Designing a minibinder against bacterial thiamine diphosphokinase

Target sequence: MTEEERQVIQKRAQYFVQTRPEKDDTDLELALLTIFEQNPQAQITIFGALGGRIDHMLANVFLPSNPKLAPYMRQIEIEDGQNLIAYCPEGTSQLEPRSDYDYLAFMPVRDSQLTILGAKYELTGENFFFKKVYASNEYIDREVSVTCPDGYVVVLHSKDRR

Starting binder, 69 residues: MSSSSSSRYIVIPVRGVDAAKAFERAEKLIKKAAKRFAELLKGKSVVFVFEDEDEEGNTFHIVVFKLNE

Modelled complex:
């Protein structure tokens, strides 16, 4: 960072941190850990993390697989113009309907007996089957209950391009 | 009664530009893609700027806005 660049940031920002990431953590992971260290109750919305190189995008989608971030996964969302990604930890979670998105999908990170109640297409012990992504679901103005006995679930909200 | 002490942080990784341009791109992104947060940026914001290189040697910044709520 040049001296000119540093001075511009100092005029425009309330707070500036310059740091190096740890060997095992990406820059984004380190930034999130820094925020949670200062405020364990922080609510995080990430923009600009979906798109470009697919390997970067996938690393961002699976942020809760970092054991240091896993405890905070309910507090992390990733968003762009068409998509909102949220996370349900192992166990049972409740999701409030999002009317700003058309489609709902679930991606359990491990092969697990996933239960989905309250969505348009329910998944129960009666109709269960294994899939990596349970796509093309929808809210029907009801709370959705997601139960996963092993591992967390990536919850994908999406809408068509306008 | 609201007892929440939580604050919302908007986190934006920006590649391949200097820190001043990274900040400008992050603000434009919020105004375009996250209009619901744009009015909240009028107040004080805490900004973290993390600087390093990506795997290709390009400058990488993470711009963080703290929304006071």
């Amino acid at each position: 960072m040049t001296e000119e660049e540093r001075q511009v940031i100092q005029k425009r920002a309330q707070y500036f941190v310059q740091t190096r990431p740890e060997k095992d953590d990406t820059d984004l992971e380190l930034a999130l850990l820094t925020i949670f260290e200062q405020n364990p109750q922080a609510q995080i919305t990430i923009f600009g993390a979906l798109g470009g190189r697919i390997d970067h995008m996938l690393a961002n989608v699976f942020l809760p697989s970092n054991p240091k971030l896993a405890p905070y996964m309910r507090q992390i969302e990733i968003e762009d113009g068409q998509n909102l990604i949220a996370y349900c930890p192992e166990g049972t979670s409740q999701l409030e309907p999002r009317s700003d998105y058309d489609y709902l999908a679930f991606m359990p990170v491990r092969d697990s007996q996933l239960t989905i109640l309250g969505a348009k297409y329910e998944l129960t012990g009666e109709n269960f089957f294994f899939k990596k992504v349970y796509a093309s679901n929808e809210y029907i103005d009801r709370e959705v209950s997601v139960t996963c006995p092993d591992g967390y679930v990536v919850v994908l909200h999406s809408k068509d391009r306008r | 009664m609201s007892s929440s002490s939580s604050s919302r942080y908007i986190v934006i990784p920006v590649r391949g530009v200097d820190a001043a341009k990274a900040f400008e791109r992050a603000e434009k992104l919020i105004k375009k893609a996250a209009k619901r947060f744009a009015e909240l940026l009028k107040g004080k914001s805490v900004v973290f700027v993390f600087e390093d290189e990506d795997e290709e040697g390009n400058t990488f910044h993470i711009v963080v806005f703290k929304l006071n709520e």

The site on thiamine diphosphokinase offers strand edges for backbone pairing, with hydrophobic patches alongside. The binder's first strand pairs with the target strand running from Q43 to F47. Its second and third strands lie against the target helix spanning D27 to I35, the second also reaching target Y15 to Q18, while its helix meets target V8, I9 and R12. All structures and binding effects here are computational predictions that experiments would have to confirm.

Each mutant is made from, and compared with, the current lead, meaning the best design so far. Changes always refer to binder residues.

V49M scores about level with the starting design, which remains the current lead. On the second strand, methionine touches target I9 and F16 just as valine does. A backbone hydrogen bond to target V17 appears, but the longer side chain finds no new partner.

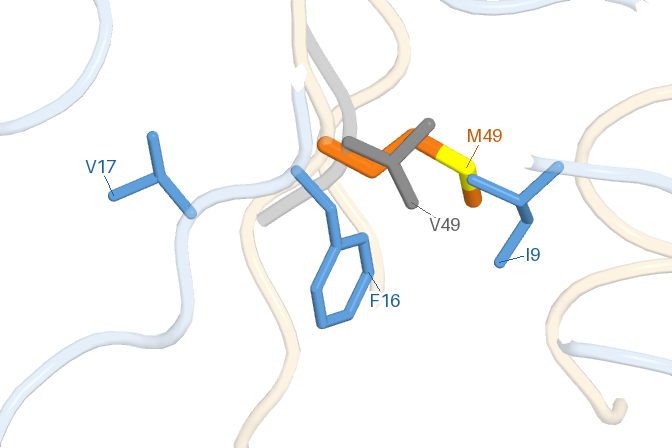
V49M beside target I9, F16 and V17, with the old side chain in gray, the new one in orange and target residues in blue. In every panel, a dashed line is a polar contact in that particular model; the text counts only contacts that most of the models share.

A33D+F50I+E51T+D52N scores above the starting design and becomes the current lead. On the second strand, binder D52 sits near the like charge of target D27, whereas neutral N52 hydrogen bonds to target D27, T19 and the backbone of R20. T51 trades glutamate's hydrogen bond to target Q18 for backbone pairing with target V17 and T19. I50 keeps the contact with target A31, leaves T34 and reaches D27 and L30. In the binder's helix, D33 meets target F47, D80 and G81, where alanine only grazes F47.

Relief of charge repulsion may help, as may the preference of the beta-branched threonine and isoleucine for strands. The four changes arrive together, so none can take the credit alone, and all are carried forward.

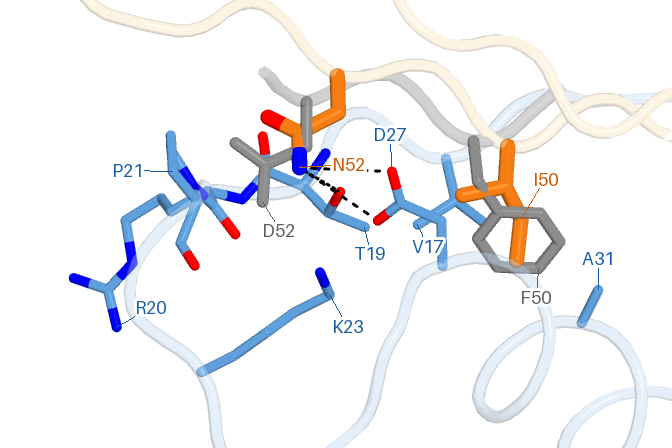
D52N and F50I among target V17, T19, R20, P21, D27 and A31.

F48M+V49A+I50Y+N52K scores below the current lead. All four second-strand positions lose close contact with the target. Binder F48 had lain among target Y15, A31, T34 and I35, and V49 had paired with the backbone of target Y15 and V17; their replacements only brush V17. Y50 leaves the target helix, and K52 makes none of asparagine's hydrogen bonds. The strand appears to loosen as a whole.

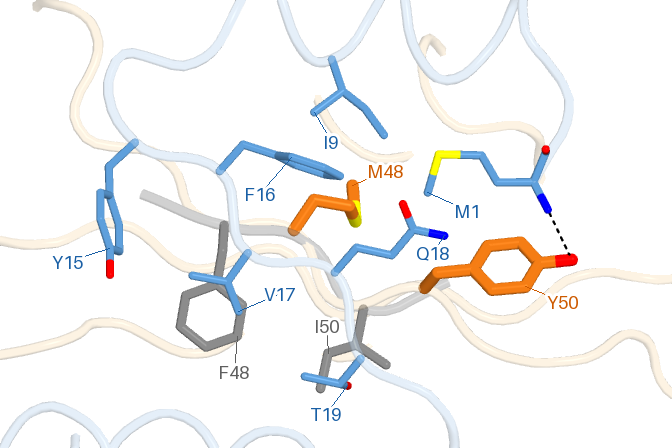
I50Y and F48M with target I9 and the stretch from Y15 to T19.

With S7H the score is essentially unchanged, and serine stays. This first-strand position pairs with target Q43 through its backbone in either case. Histidine adds a hydrogen bond to target N39 and a contact with Q41, a reminder that extra contacts need not improve a design.

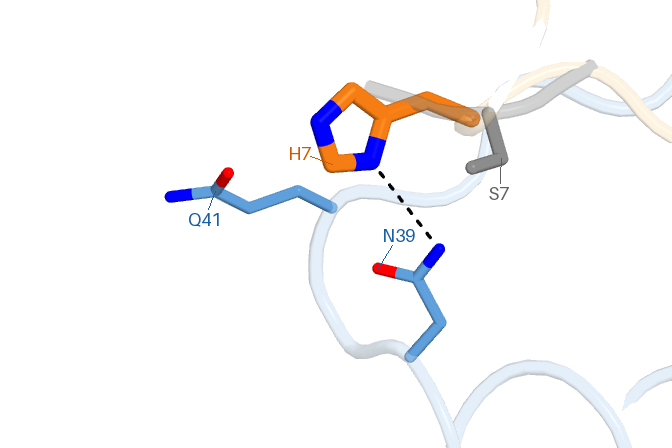
S7H beside target N39 and Q41.

I10V+F23P+V47I+T51E scores far below the current lead. In the binder's helix, F23 rests against target V8, I9 and R12, while proline scarcely reaches R12. E51 loses threonine's backbone pairing with target V17 and T19, I47 stays paired with target Y15 but not Q14, and V10 comes away from target F47. Proline lacks the amide hydrogen a helix relies on, making it a plausible culprit, although the losses are widespread.

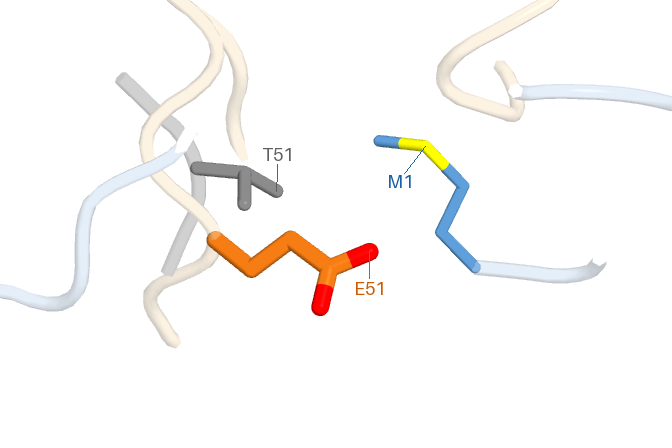
T51E near target M1, with the old binder laid onto the new pose.

The mutant S7Q+Y9V+N52H+H61Y scores below the current lead. Q7 and V9 preserve the first strand's backbone pairing, but valine touches only target I35 where tyrosine also reaches A42. H52 keeps a hydrogen bond to target D27 and gives up T19, R20 and P21. Binder position 61, on the third strand, hardly meets the target with either side chain. Thinner contact at positions 9 and 52 may account for the drop.

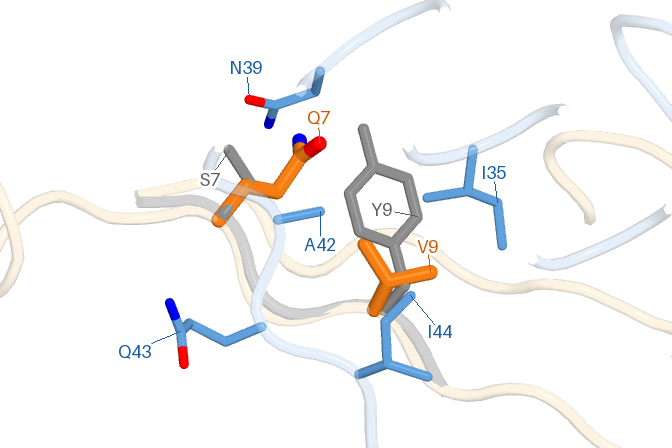
Y9V and S7Q with target I35, N39, A42, Q43 and I44.

I12L also scores below the current lead. Both isomers lie against target F47 from the first strand, so the contacts do not explain the result. One possibility is that isoleucine, branched closer to the backbone, suits this strand position better.

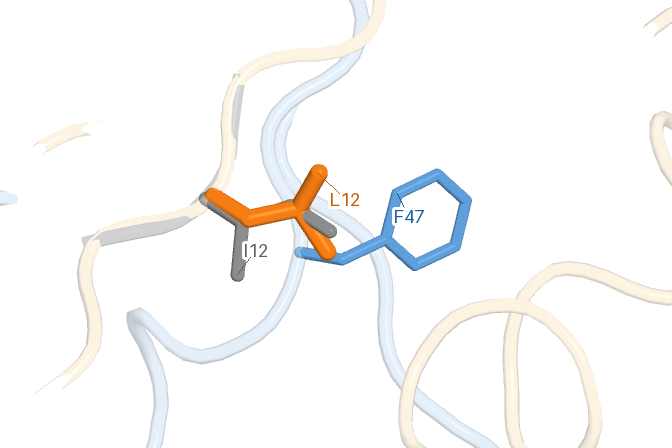
I12L next to target F47.

For I10V+D18E+F48G+T51E, the score falls far below that of the current lead. Glycine removes the binder ring that bridges target Y15 and the helix residues A31, T34 and I35, and it makes the strand more flexible. E18, in a binder loop, brings a negative charge close to target E5. V10 still touches target F47, and E51 still pairs with target V17 and T19. The missing ring is a likely cause, though it is not tested alone.

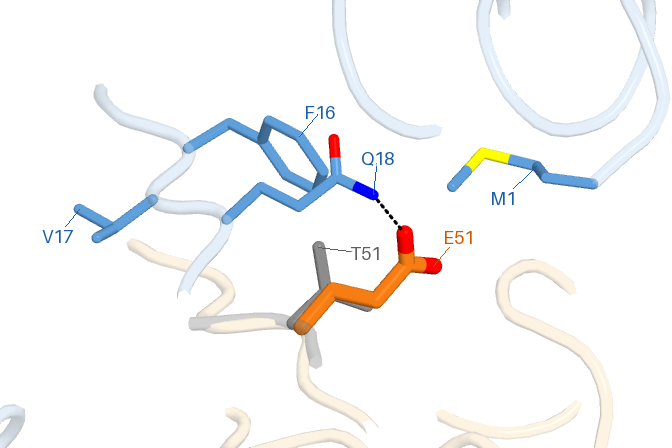
T51E with target M1, F16, V17 and Q18.

S5D+E27R+V49F+E53D scores below the current lead. Reversing the charge at binder helix position 27 removes its salt bridge to target R12 and leaves the arginine without a steady partner. F49 makes the same contacts as valine, D53 keeps a hydrogen bond to the backbone of target M1, and D5 gains hydrogen bonds to target N39. The lost charge pair may outweigh those gains.

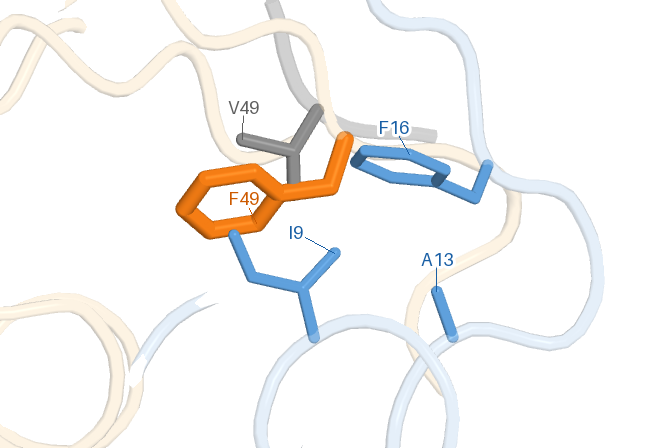
V49F beside target I9, A13 and F16.

V64W, on the third strand, scores below the current lead. Valine touches target I35, and tryptophan extends to A31 as well. However, binder F48 loses its own contact with target A31, and binder P13 and V46 lose target G48 and A13, respectively. The large ring probably crowds a patch that is already occupied.

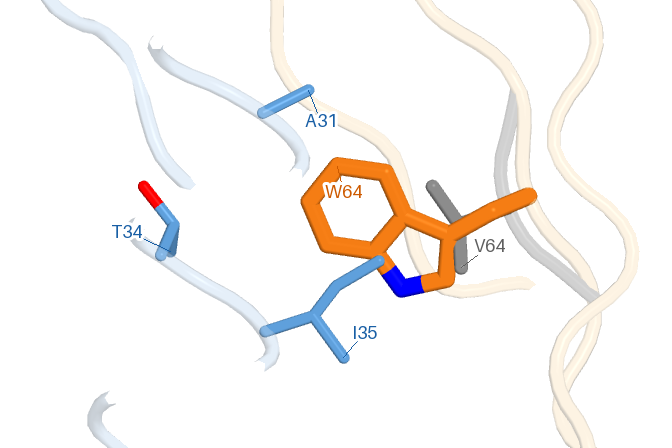
V64W with target A31, T34 and I35.

N52S scores about the same as the current lead, so asparagine is kept. Serine retains the hydrogen bond to target D27 while dropping the contacts with T19, R20 and P21. This suggests that those loop contacts count for little, and that a small neutral partner for target D27 is enough. It also shifts suspicion in the earlier mutant containing N52H toward Y9V, or toward histidine's bulk.

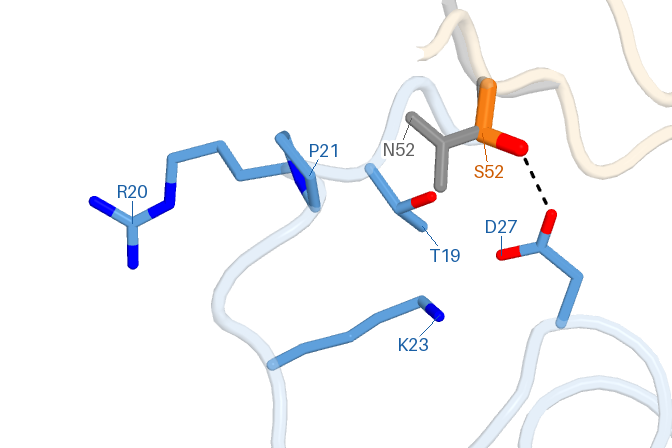
N52S among target T19, R20, P21, K23 and D27.

Y9Q scores far below the current lead. Glutamine maintains backbone pairing with target Q43 and T45 but loses tyrosine's contacts with target I35 and A42. Farther along the first strand, binder I12 comes off target F47, and binder P13 off target G48 and A49. As a single change, this is good evidence that the side chain matters: the ring seems to seat the strand in a way that a flexible polar group cannot.

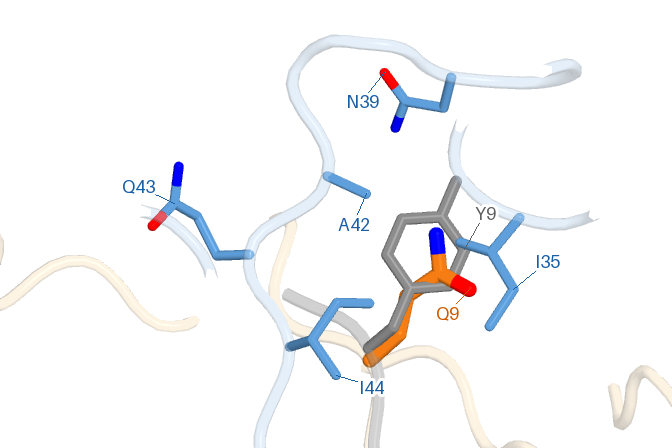
Y9Q beside target I35, N39, A42, Q43 and I44.

I50E gives a score below the current lead's. Isoleucine lies against target D27, L30 and A31, a largely nonpolar patch with an acid at its edge, which is likely a poor home for a carboxylate. Glutamate instead touches target M1 and F16 and pairs with the backbone of V17 and T19, previously the partners of binder T51. Binder V49 loses its own pairing, so the second strand appears to slip out of register.

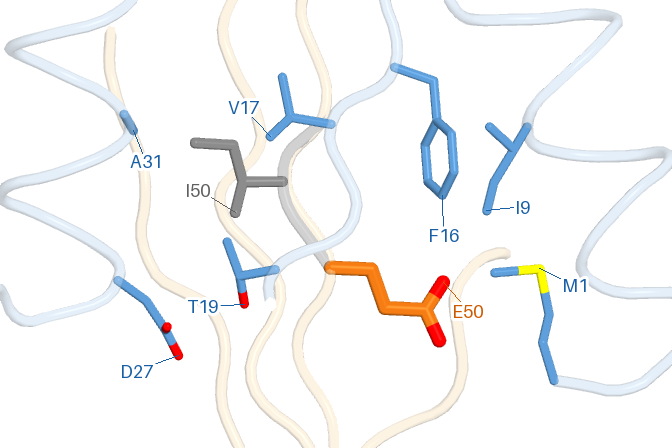
I50E with target M1, F16, V17, T19, D27 and A31.

I10V on its own scores above the current lead and takes its place. Valine, one carbon smaller and still beta-branched, touches target F47 from the first strand as isoleucine does, and binder R8 loses a contact with target Q43. The contacts offer no clear reason for the gain. This same change appears in two earlier mutants that score far lower, showing how companions can mask a useful substitution.

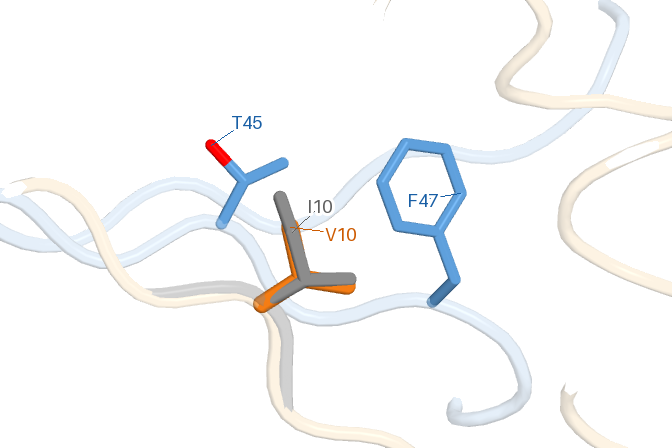
I10V next to target T45 and F47.

S3N+F23Y+A34V+R36I scores far below the current lead, which now carries V10. Y23 keeps target R12 but loses V8 and I9, perhaps because its hydroxyl suits that nonpolar surface poorly. In the loop after the binder's helix, V34 loses alanine's contact with target F47, and I36 touches that ring in place of arginine's salt bridge to target E79. The bridge from binder E27 to target R12 also goes. Position 3 has no steady contact either way.

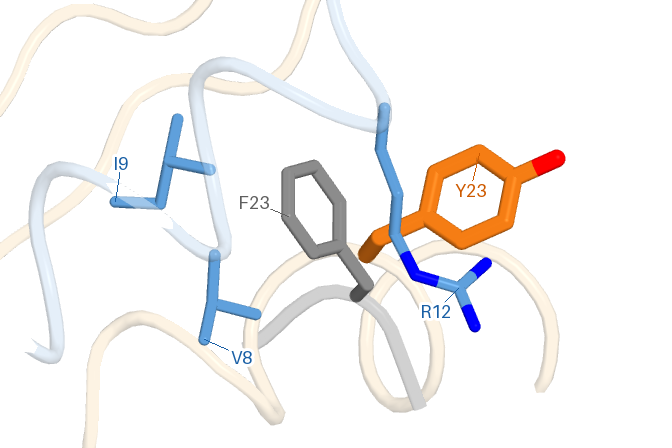
F23Y with target V8, I9 and R12.

V10I+F37V+F48L+I50R likewise scores far below the current lead. Besides undoing the favorable change at position 10, it replaces two aromatic rings with smaller groups. V37, in a binder loop, all but loses target F47, and L48 holds target Y15 and T34 without reaching A31 or I35. R50 still meets target L30 and A31 but brings a charge to that nonpolar surface. Several separate costs probably add up.

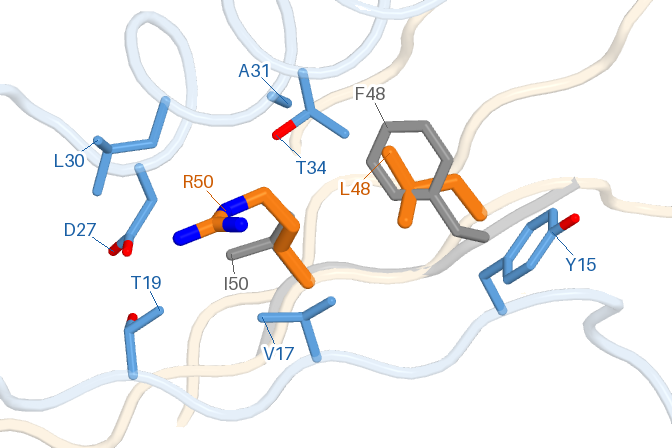
I50R and F48L with target Y15, V17, D27, L30, A31 and T34.

R15Q+F23M+R36K+E53Q scores below the current lead. On the first strand, Q15 loses arginine's hydrogen bond and contact with target H56. M23 reaches target I9 and R12 but not V8. K36 preserves the salt bridge to target E79, and position 53 stays marginal, so the changes at 15 and 23 are the likelier causes.

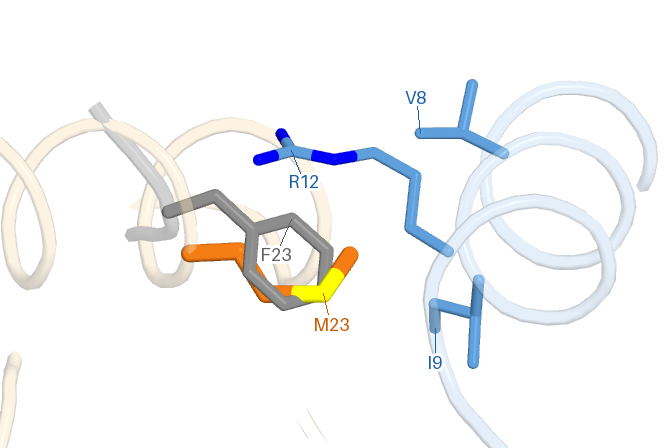
F23M beside target V8, I9 and R12.

With F23V+A34S+K42E+T51E, the score comes in below the current lead's. V23 keeps none of phenylalanine's contacts, presumably being too short. E51 pairs with target F16 and Q18 rather than V17 and T19, suggesting another shift in register. S34 still touches target F47, and binder loop position 42 has no lasting contact before or after.

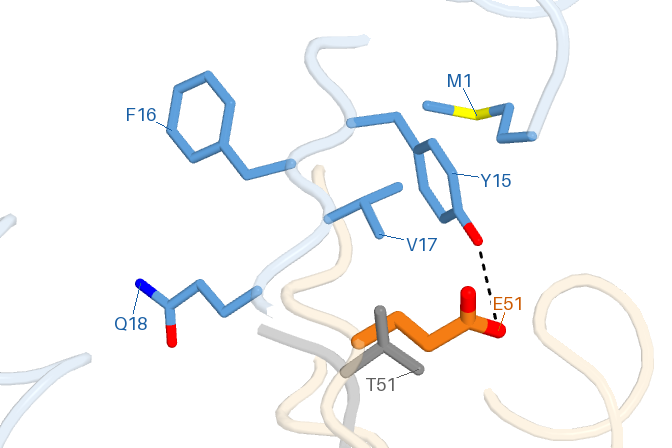
T51E with target M1 and the stretch from Y15 to Q18.

V10A+L29A+D33N+E53H scores below the current lead. A10 still touches target F47, but in the binder's helix A29 nearly loses leucine's contact with that ring. N33 adds a contact with target F47 and a hydrogen bond to the backbone of G81, and H53 bonds to target E5. These additions may not make up for the thinner hydrophobic cover that two alanines provide.

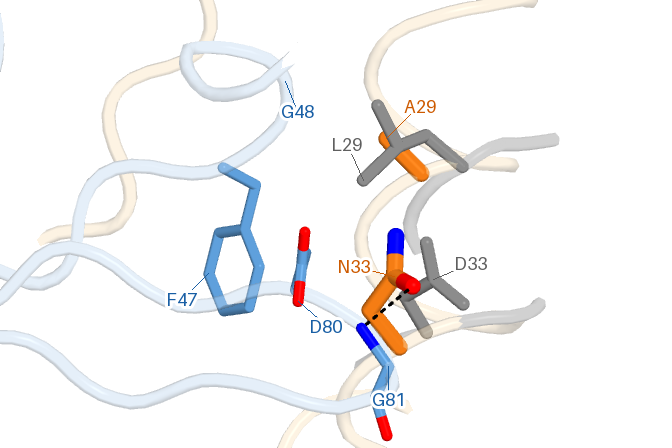
D33N and L29A with target F47, G48, D80 and G81.

The best design overall is I10V+A33D+F50I+E51T+D52N. It scores far above the starting design, and its interface is predicted with confidence.

Final sequence: MSSSSSSRYVVIPVRGVDAAKAFERAEKLIKKDAKRFAELLKGKSVVFVITNEDEEGNTFHIVVFKLNE

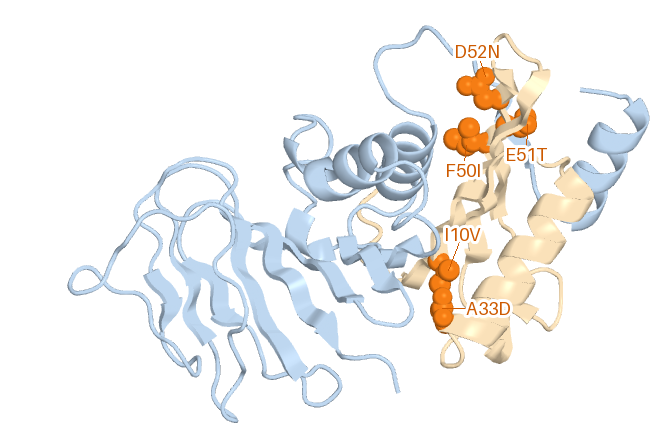
The whole final complex, with the target in pale blue, the binder in pale orange and side chains that differ from the start as orange spheres.

Against this target, the predictions favor a binder that pairs with two strand edges: binder S7, Y9 and V11 along target Q43 to F47, and binder V47, V49 and T51 along target Q14 to T19. Side chains appear to hold that pairing in place. Single changes support tyrosine at binder position 9, valine at 10, isoleucine at 12, a nonpolar residue such as isoleucine at 50 and a compact one at 64. At 52, either asparagine or serine serves as a neutral partner for target D27.

Combined changes suggest, less firmly, keeping phenylalanine at binder positions 23 and 48, threonine at 51, and the hydrophobic L29 and F37 around target F47. They also favor the polar pairings of binder E27 with target R12, binder R36 with target E79, and binder R15 with target H56. The predictions discourage stripping the rings from binder positions 9, 23 and 48, putting glutamate at 50 or probably 51, placing proline in the helix, and adding bulk where the binder already covers target A31 and I35.